Substitutions in a nanobody against a Campylobacter CDC27 family protein

The site on this Campylobacter CDC27 family protein is mostly helical, and it mixes aliphatic and aromatic side chains with acids, amides and bases. A binder has to cover the greasy parts without stranding the polar groups between them. The binder here is a 126-residue nanobody. All structures, and all gains and losses in binding, are computational estimates rather than measurements.

Target: MPPQTVSNRNYTKVENTQKRGKVIIKTAPLKVDKNSLEEKFYASNDILYSLKLAQNAYDNRRYDEAIKWALISNEIDKDSAKSWIIFAKANYKKGNKQDALIALENFNSRVSNPEVIATIKQMKNGDLR

Starting nanobody: QVQLVESGGGLVQAGGSLRLSCAASGRTFGITAVGWFRQAPGKEREIVGAILRYIGRTYYADSVRGRVTISRDYAQNTVYLQMNSLKPEDTAVYYCAAARTYLWGGSFKPENFEYWGQGTQVTVSS

Modelled complex:
Amino acid sequence: MPPQTVSNRNYTKVENTQKRGKVIIKTAPLKVDKNSLEEKFYASNDILYSLKLAQNAYDNRRYDEAIKWALISNEIDKDSAKSWIIFAKANYKKGNKQDALIALENFNSRVSNPEVIATIKQMKNGDLR
Amino acid sequence: QVQLVESGGGLVQAGGSLRLSCAASGRTFGITAVGWFRQAPGKEREIVGAILRYIGRTYYADSVRGRVTISRDYAQNTVYLQMNSLKPEDTAVYYCAAARTYLWGGSFKPENFEYWGQGTQVTVSS
């Protein structure tokens, strides 16, 4: 059973290691210490960490991972504009433009948000960045 | 490409308990919610409850609140419906359903669920 989502990077957790002989080999993070962010998220369910994970994944073109963290964020706060924008942009980058538009238009019907409106226009005009 | 198989239905006396299982297989990536629905003869299919994929938030219909619990086993891709204090009016065919659609207002209507099991009969005798 391979239940894990693996993002192809092997980051070792950094912990206080002063117990007997359990030396944790410290591995420097490459750009963002996403293992530390994941640990902080699972300890708290704080949307701050899931949003950072979503944004980091999106910025590194890991769109499936960005969608996962955006969905987690949406479950925590269904009215978070940032998480819905990351979700929609990642879907757009994967070629799922209609799913992206549906998500943002449904958000906008509940919560009017200027950034969401602008993103919808960019997707329709083909100039999304 | 998702298959859902319910199990655990049967005959039970009023006041009794029953646990239904929904085993999911196939391409479950992208499933955002699993819902339990029921349909009594001559009635429309109605939500019993749902569980969201990632953090496991649950929602329950008022008619069953306090008497049912939805849980899941990620390792086995299985969602459970524990029903307690069963009443004859709980008699119905119970369906497991899965959604890829984002359920953004907590509205769990049948049209928002793309995959459906065949159903399992629950009969509660007085």

Numbering is sequential along each chain, not by an antibody scheme. Initially, binder CDR2 residues L52, R53, Y54, I55 and R57 gather around target E75, while CDR3 residues Y102 and W104 lie against target W84. Every substitution is in the binder, and each design is built from and compared with the parent sequence, the best one so far.

Design 1. R53→G + Y54→F + I55→D is annotated as strongly affinity-reducing in the prediction. In the parent, all three positions make backbone hydrogen bonds to target E75; the variant has no reliable placement. Glycine may loosen this loop, and aspartate puts negative charge beside the target's glutamate. The starting sequence remains the parent.

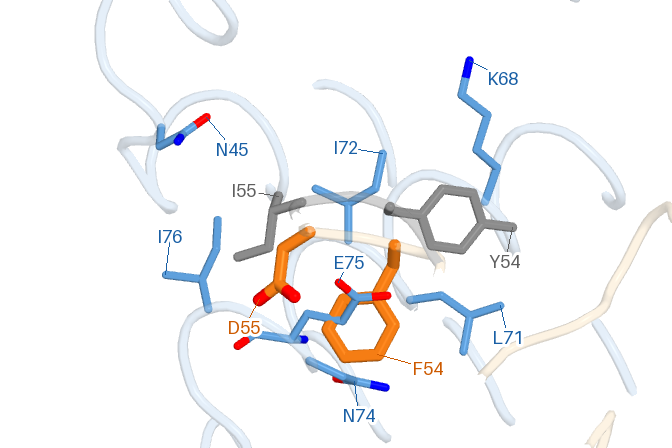
Y54→F and I55→D overlaid on the parent pose near target L71, I72, E75 and I76, with old side chains gray, new ones orange and target residues blue. These views use one predicted model apiece and draw its polar contacts as dashes; the description keeps to bonds found in a majority of the models.

Design 2. The Y102→E + G105→A + G106→S variant is predicted to be much the stronger binder. Binder Y102 lay against target L71 and W84. In a shifted pose, the glutamate touches target W84, A103 and N106, with a backbone hydrogen bond to the last. Neither glycine had a steady contact, but binder A105 now meets target K78, and binder S106 grazes target N106 and R110. Binder T101 also gains target N74. Broader CDR3 contact plausibly explains the gain, though no single substitution can be credited. This becomes the parent.

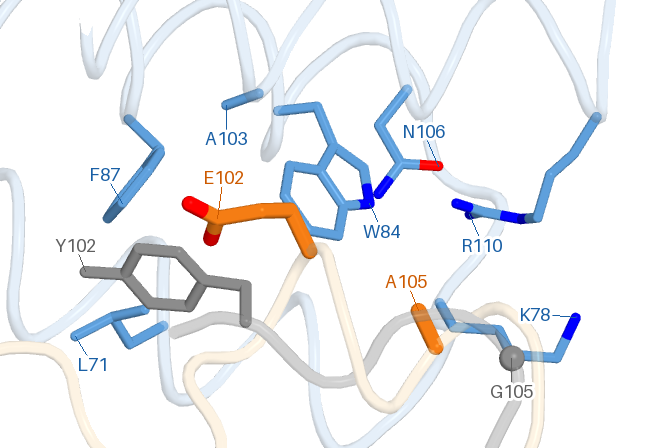
Y102→E and G105→A with target L71, K78, W84, A103 and N106.

Design 3. So, T32→D + L52→I + I55→L versus the parent sequence: the variant is expected to bind far more weakly. Binder T32 rested on target L71, L52 on target E75, and I55 on target E75 and I76. No dependable pose remains. Aspartate is a poor partner for leucine, and the two isomer swaps move branch points in a loop that may need a close fit.

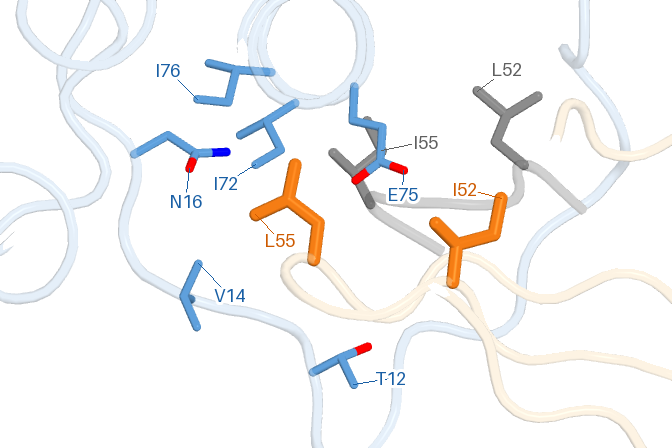
I55→L and L52→I beside target I72, E75 and I76.

Design 4. Put simply, F29→I + E102→I + L103→N makes the modelled binder stick much less tightly. Binder F29 covered target I67, L103 brushed target N106, and E102 touched target W84, A103 and N106. The new complex is too uncertain to read. Isoleucine still has a backbone able to hydrogen-bond, but its branched side chain may not fit where glutamate's flexible one did.

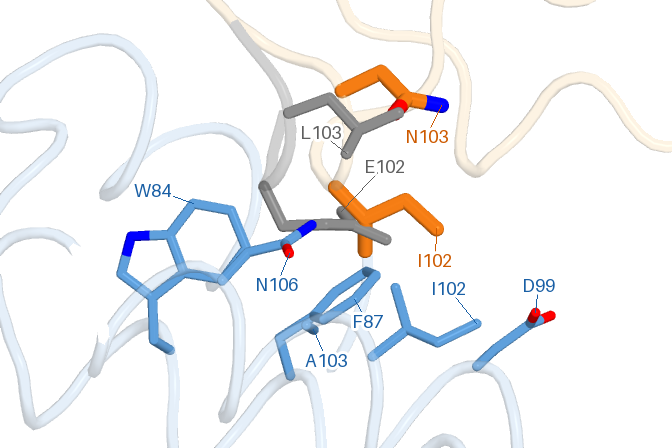
E102→I and L103→N near target W84, A103 and N106.

Design 5. For A99→S + E102→Y + A105→P, the computed binding call is greatly weakened. Binder A99 had no steady contact, whereas E102 and A105 reached target W84 and K78, respectively. The variant finds no convincing pose. Restored tyrosine may be too bulky for the shifted arrangement, and proline restricts the CDR3 backbone.

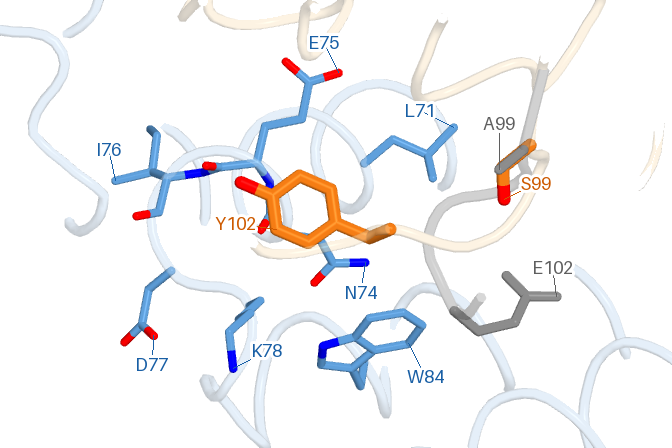
E102→Y and A99→S superimposed on the parent pose, with target L71, K78 and W84.

Design 6. F29→L + Y54→R + T101→L carries a predicted annotation of sharply reduced affinity. Binder Y54 spread across target K68, L71, I72 and E75, T101 touched target N74 and W84, and F29 touched target I67. New contacts cannot be assigned. Arginine could in principle pair with target E75, but it gives up a flat ring over aliphatic surface and brings positive charge toward target K68.

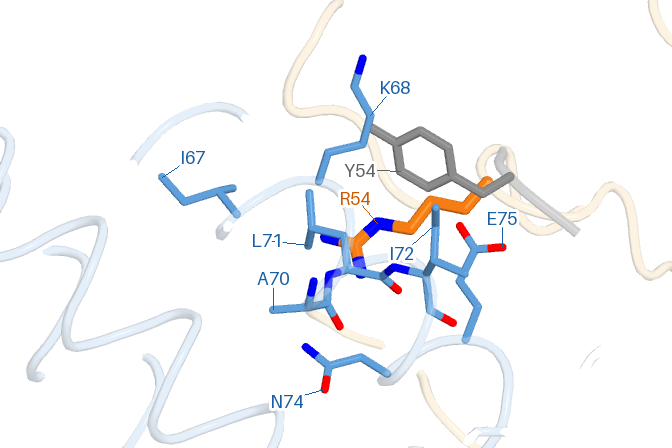
Y54→R laid onto the parent pose near target K68, L71, I72 and E75.

Design 7. Built from the same parent, F29→L + L52→M + I55→A + R57→S is computed to be much the weaker binder. Its position on the target is unresolved. Three substitutions alter residues around target E75: alanine removes most of the bulk that also reached target I76, serine is probably too short for arginine's hydrogen bond to the target backbone, and methionine reshapes a neighbouring contact.

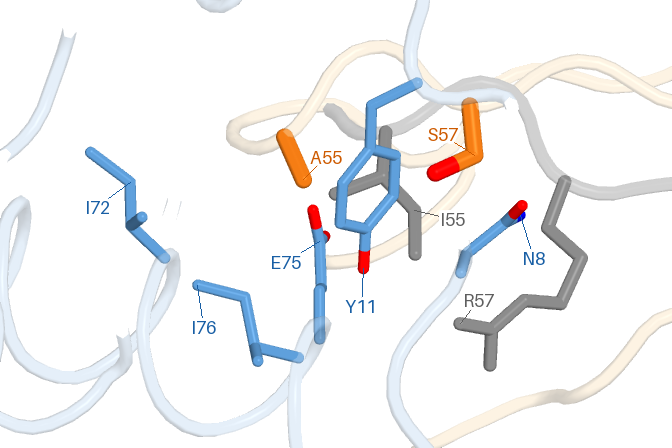
I55→A and R57→S beside target I72, E75 and I76.

Design 8. Against the parent sequence, R57→Y + T101→L + A105→L is predicted to bind far more weakly. The original residues contacted the target at the E75 backbone, at N74 and W84, and at K78, respectively. No trustworthy pose replaces that arrangement. Two small CDR3 side chains grow together, so crowding is a possible cause.

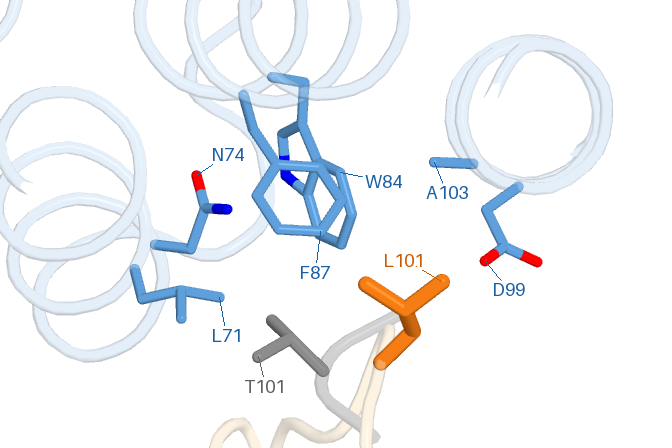
T101→L overlaid on the parent pose among target L71, N74, W84 and F87.

Design 9. With Y54→T + I55→D + S106→K, the binder is expected to hold on much less tightly. Binder Y54 and I55 jointly covered target L71, I72 and I76 around E75, and binder S106 grazed target R110. The variant has no settled placement. It sheds hydrophobic surface and risks two repulsions, aspartate with target E75 and lysine with target R110.

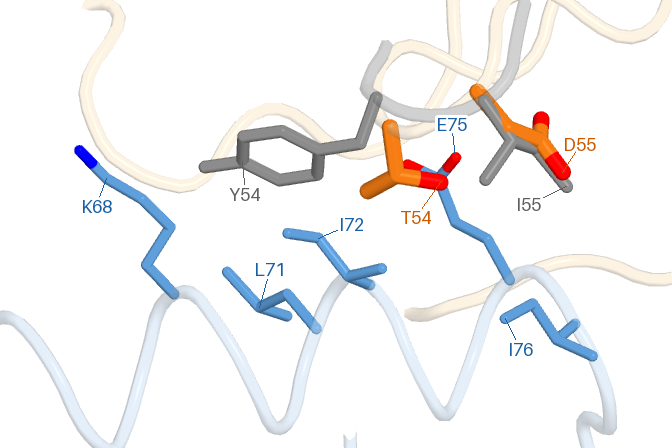
Y54→T and I55→D superimposed on the parent pose, with target L71, I72, E75 and I76.

Design 10. The call for G30→K + T32→I + L52→I + E102→N is a large predicted weakening. Binder G30 and T32 sat by target L71, L52 by target E75, and E102 by target W84, A103 and N106. With no credible new pose, the contacts do not identify a cause. Lysine adds considerable bulk at a glycine, while asparagine shortens and neutralizes position 102.

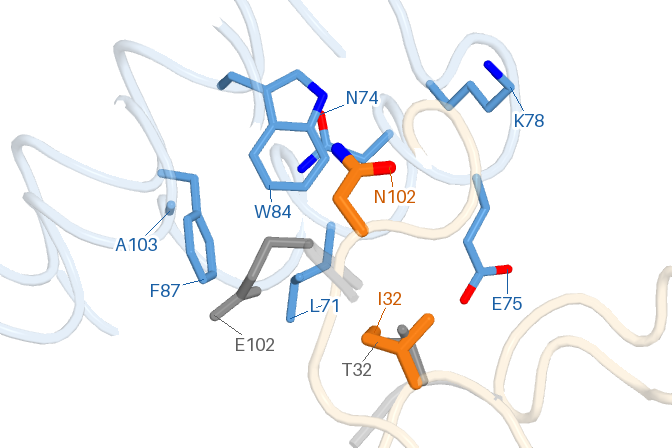
E102→N and T32→I laid onto the parent pose near target L71, E75, W84 and A103.

Design 11. F29→L + Y59→K + T101→V + S106→G is annotated as affinity-enhancing in the prediction. The pose shifts, and binder position 101 moves from target N74 and W84 to L71 and F87. Valine replaces threonine's hydroxyl with a methyl at nearly the same size, which plausibly suits these nonpolar partners. Position 29 leaves target I67 and grazes L71, position 106 now brushes target K78, and position 59 still has no steady contact.

Elsewhere, binder T32 trades target L71 for a hydrogen bond to E75, I55 gains target I72, E102 exchanges target W84 for F87, and R57 loses its hydrogen bond. All four substitutions pass into the new parent, with their individual contributions unresolved.

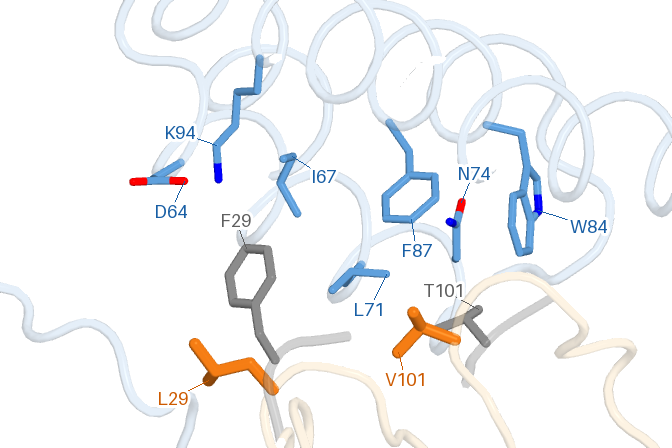
T101→V and F29→L with target I67, L71, N74, W84 and F87.

Design 12. The I55→V + R100→K + V101→T + G106→D variant is predicted to bind far more weakly than this new parent. Binder I55 spanned target I72, E75 and I76, R100 formed a salt bridge with target D99, and G106 brushed target K78. No reliable pose emerges. Valine shortens the CDR2 contact, lysine keeps the charge but changes its geometry, and threonine returns a hydroxyl to the contact with target L71 and F87.

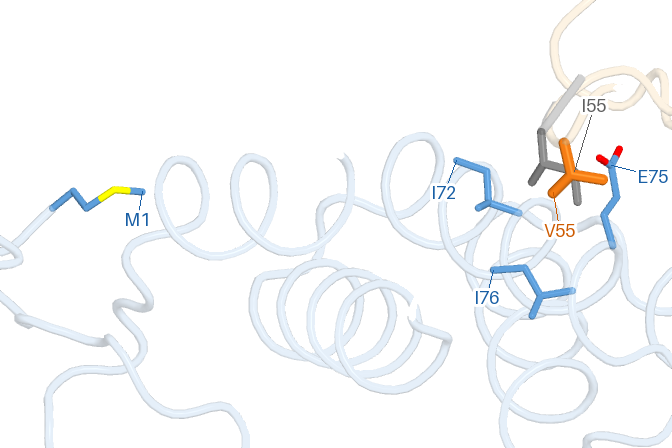
I55→V beside target I72, E75 and I76.

Design 13. Y54→F + R57→L + R100→N + A105→W gives a binder that sticks much less tightly in the model. Its contacts are indeterminate. Asparagine cannot keep the salt bridge to target D99, and tryptophan may crowd target R110, where binder A105 now rests. Binder R57 only skimmed the target, and phenylalanine retains the ring over target L71 and I72, so these look milder, though neither is tested alone.

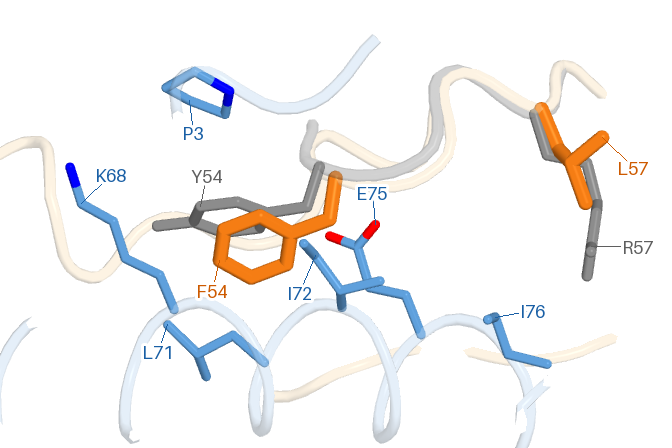
Y54→F and R57→L overlaid on the parent pose near target L71, I72, E75 and I76.

Design 14. For T32→S + W104→R + A105→S, predicted binding falls far below the parent's. Binder T32 hydrogen-bonded to target E75, W104 lay on target W84, and A105 met target R110. The variant cannot be placed with confidence. Serine 32 retains a hydroxyl, so losing the tryptophan pairing is a likelier explanation.

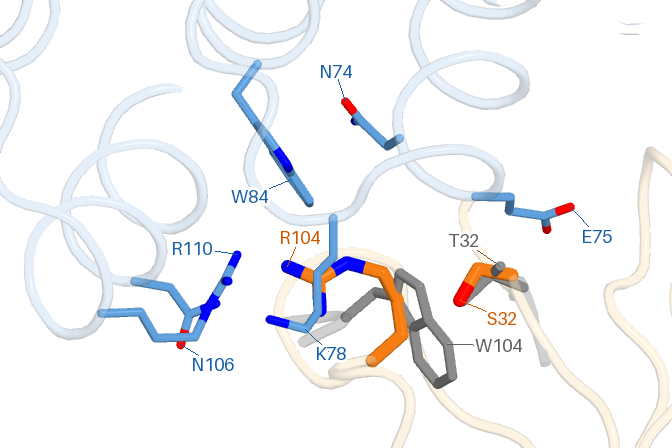
W104→R and T32→S superimposed on the parent pose, with target E75, W84 and R110.

Design 15. The computed annotation for K59→Y + V101→T + E102→Y + A105→S is strongly affinity-reducing. Binder K59 made no steady contact, but V101 and E102 shared target F87, and E102 also touched target D99 and A103. No clear pose survives. Tyrosine removes the like-charge approach to target D99, yet any benefit may be outweighed by its bulk or by the added hydroxyls at 101 and 105.

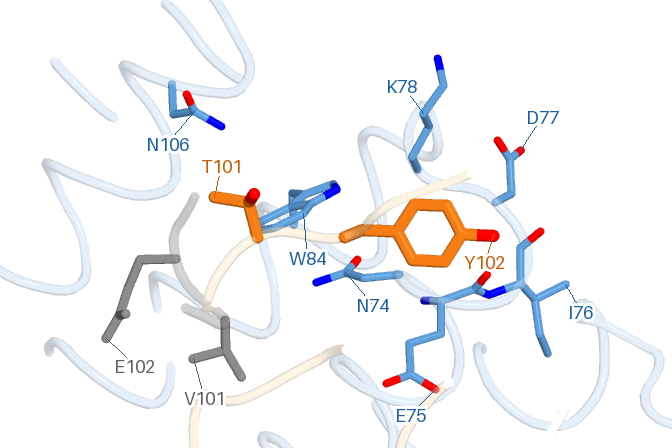
E102→Y and V101→T laid onto the parent pose near target N74, W84 and N106.

Design 16. The T32→V + L52→Y + Y54→S + V101→T variant is expected to be much the weaker binder. Its docking is uncertain. Valine cannot make threonine's side-chain hydrogen bond to target E75, and tyrosine enlarges another contact with that glutamate. Serine and threonine also strip nonpolar surface from two positions that touched target L71.

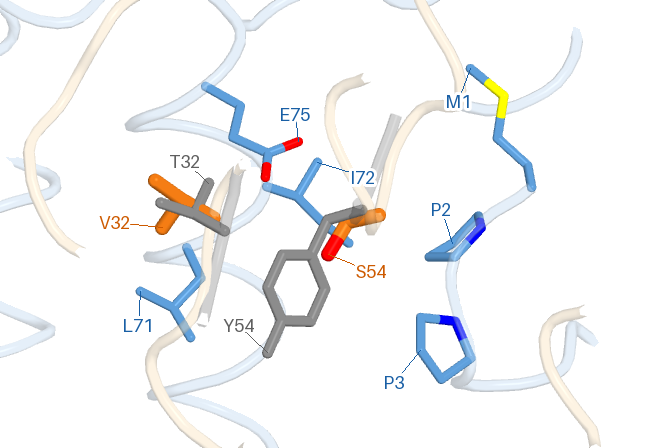
Y54→S and T32→V overlaid on the parent pose, with target L71, I72 and E75.

Design 17. So, Y54→D + I55→Y + E102→I + G106→K versus the parent sequence: far weaker predicted binding. No dependable contacts can be read. Aspartate puts an acid where a ring met target L71, I72 and E75, and tyrosine may overfill the adjacent isoleucine's space. Position 102 loses its fit against target F87 and A103, and lysine risks repulsion from target K78.

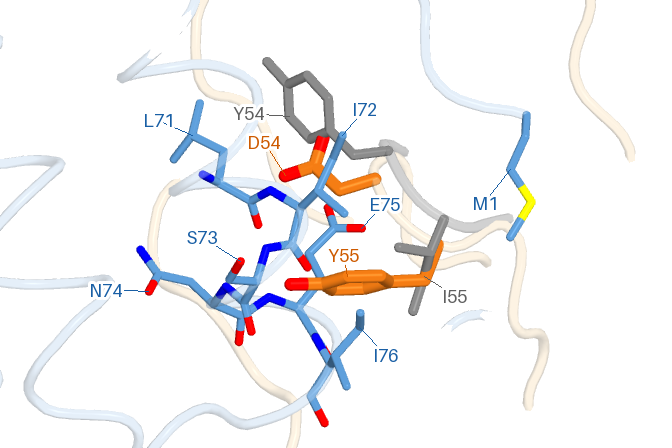
I55→Y and Y54→D superimposed on the parent pose near target L71, I72, E75 and I76.

Design 18. Put simply, R53→S + Y54→D + W104→N is predicted to loosen binding greatly. Binder R53 and Y54 made backbone hydrogen bonds to target E75, and W104 covered target W84. The variant has no well-defined pose. Removing an aromatic contact from each of two loops, while adding an acid near target E75, probably leaves too little support.

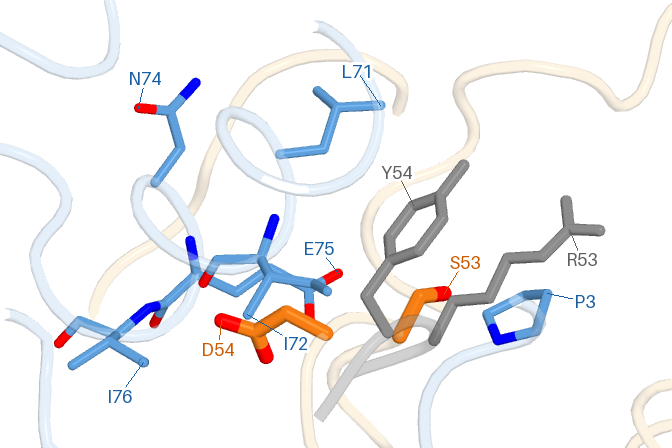
Y54→D and R53→S laid onto the parent pose, with target L71, I72 and E75.

Design 11 is the best overall, with a confidently modelled interface and far better predicted binding than the start. It carries F29→L + Y59→K + T101→V + Y102→E + G105→A, with position 106 back to glycine.

Final nanobody: QVQLVESGGGLVQAGGSLRLSCAASGRTLGITAVGWFRQAPGKEREIVGAILRYIGRTKYADSVRGRVTISRDYAQNTVYLQMNSLKPEDTAVYYCAAARVELWAGSFKPENFEYWGQGTQVTVSS

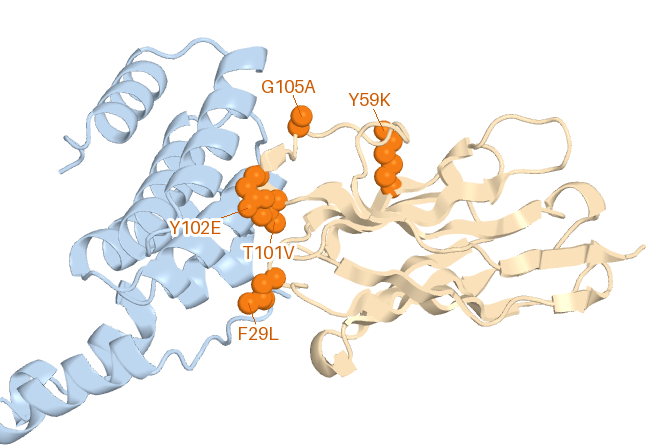
The whole final complex, with the target pale blue, the binder pale orange and side chains that differ from the start as orange spheres.

The predictions favor a binder that surrounds target E75, using a hydrogen bond from T32, packing from L52 and backbone hydrogen bonds from positions 53 to 55. An aromatic Y54 and an aliphatic I55 between them cover the adjoining target L71, I72 and I76.

In CDR3, they favor arginine at 100 for target D99, a compact nonpolar valine at 101 for target L71 and F87, and glutamate at 102 against target F87 and A103, despite its nearness to target D99. Leucine at 103 covers target I102 and N106, tryptophan at 104 meets target W84, and a small alanine at 105 sits against target R110.

The predictions argue against acids beside target E75, loss of the aromatics at binder 54 and 104, reshaping binder 52 or 55, and bulky residues at binder 101 or 105. Because every design changes several positions, these preferences are inferences from combinations.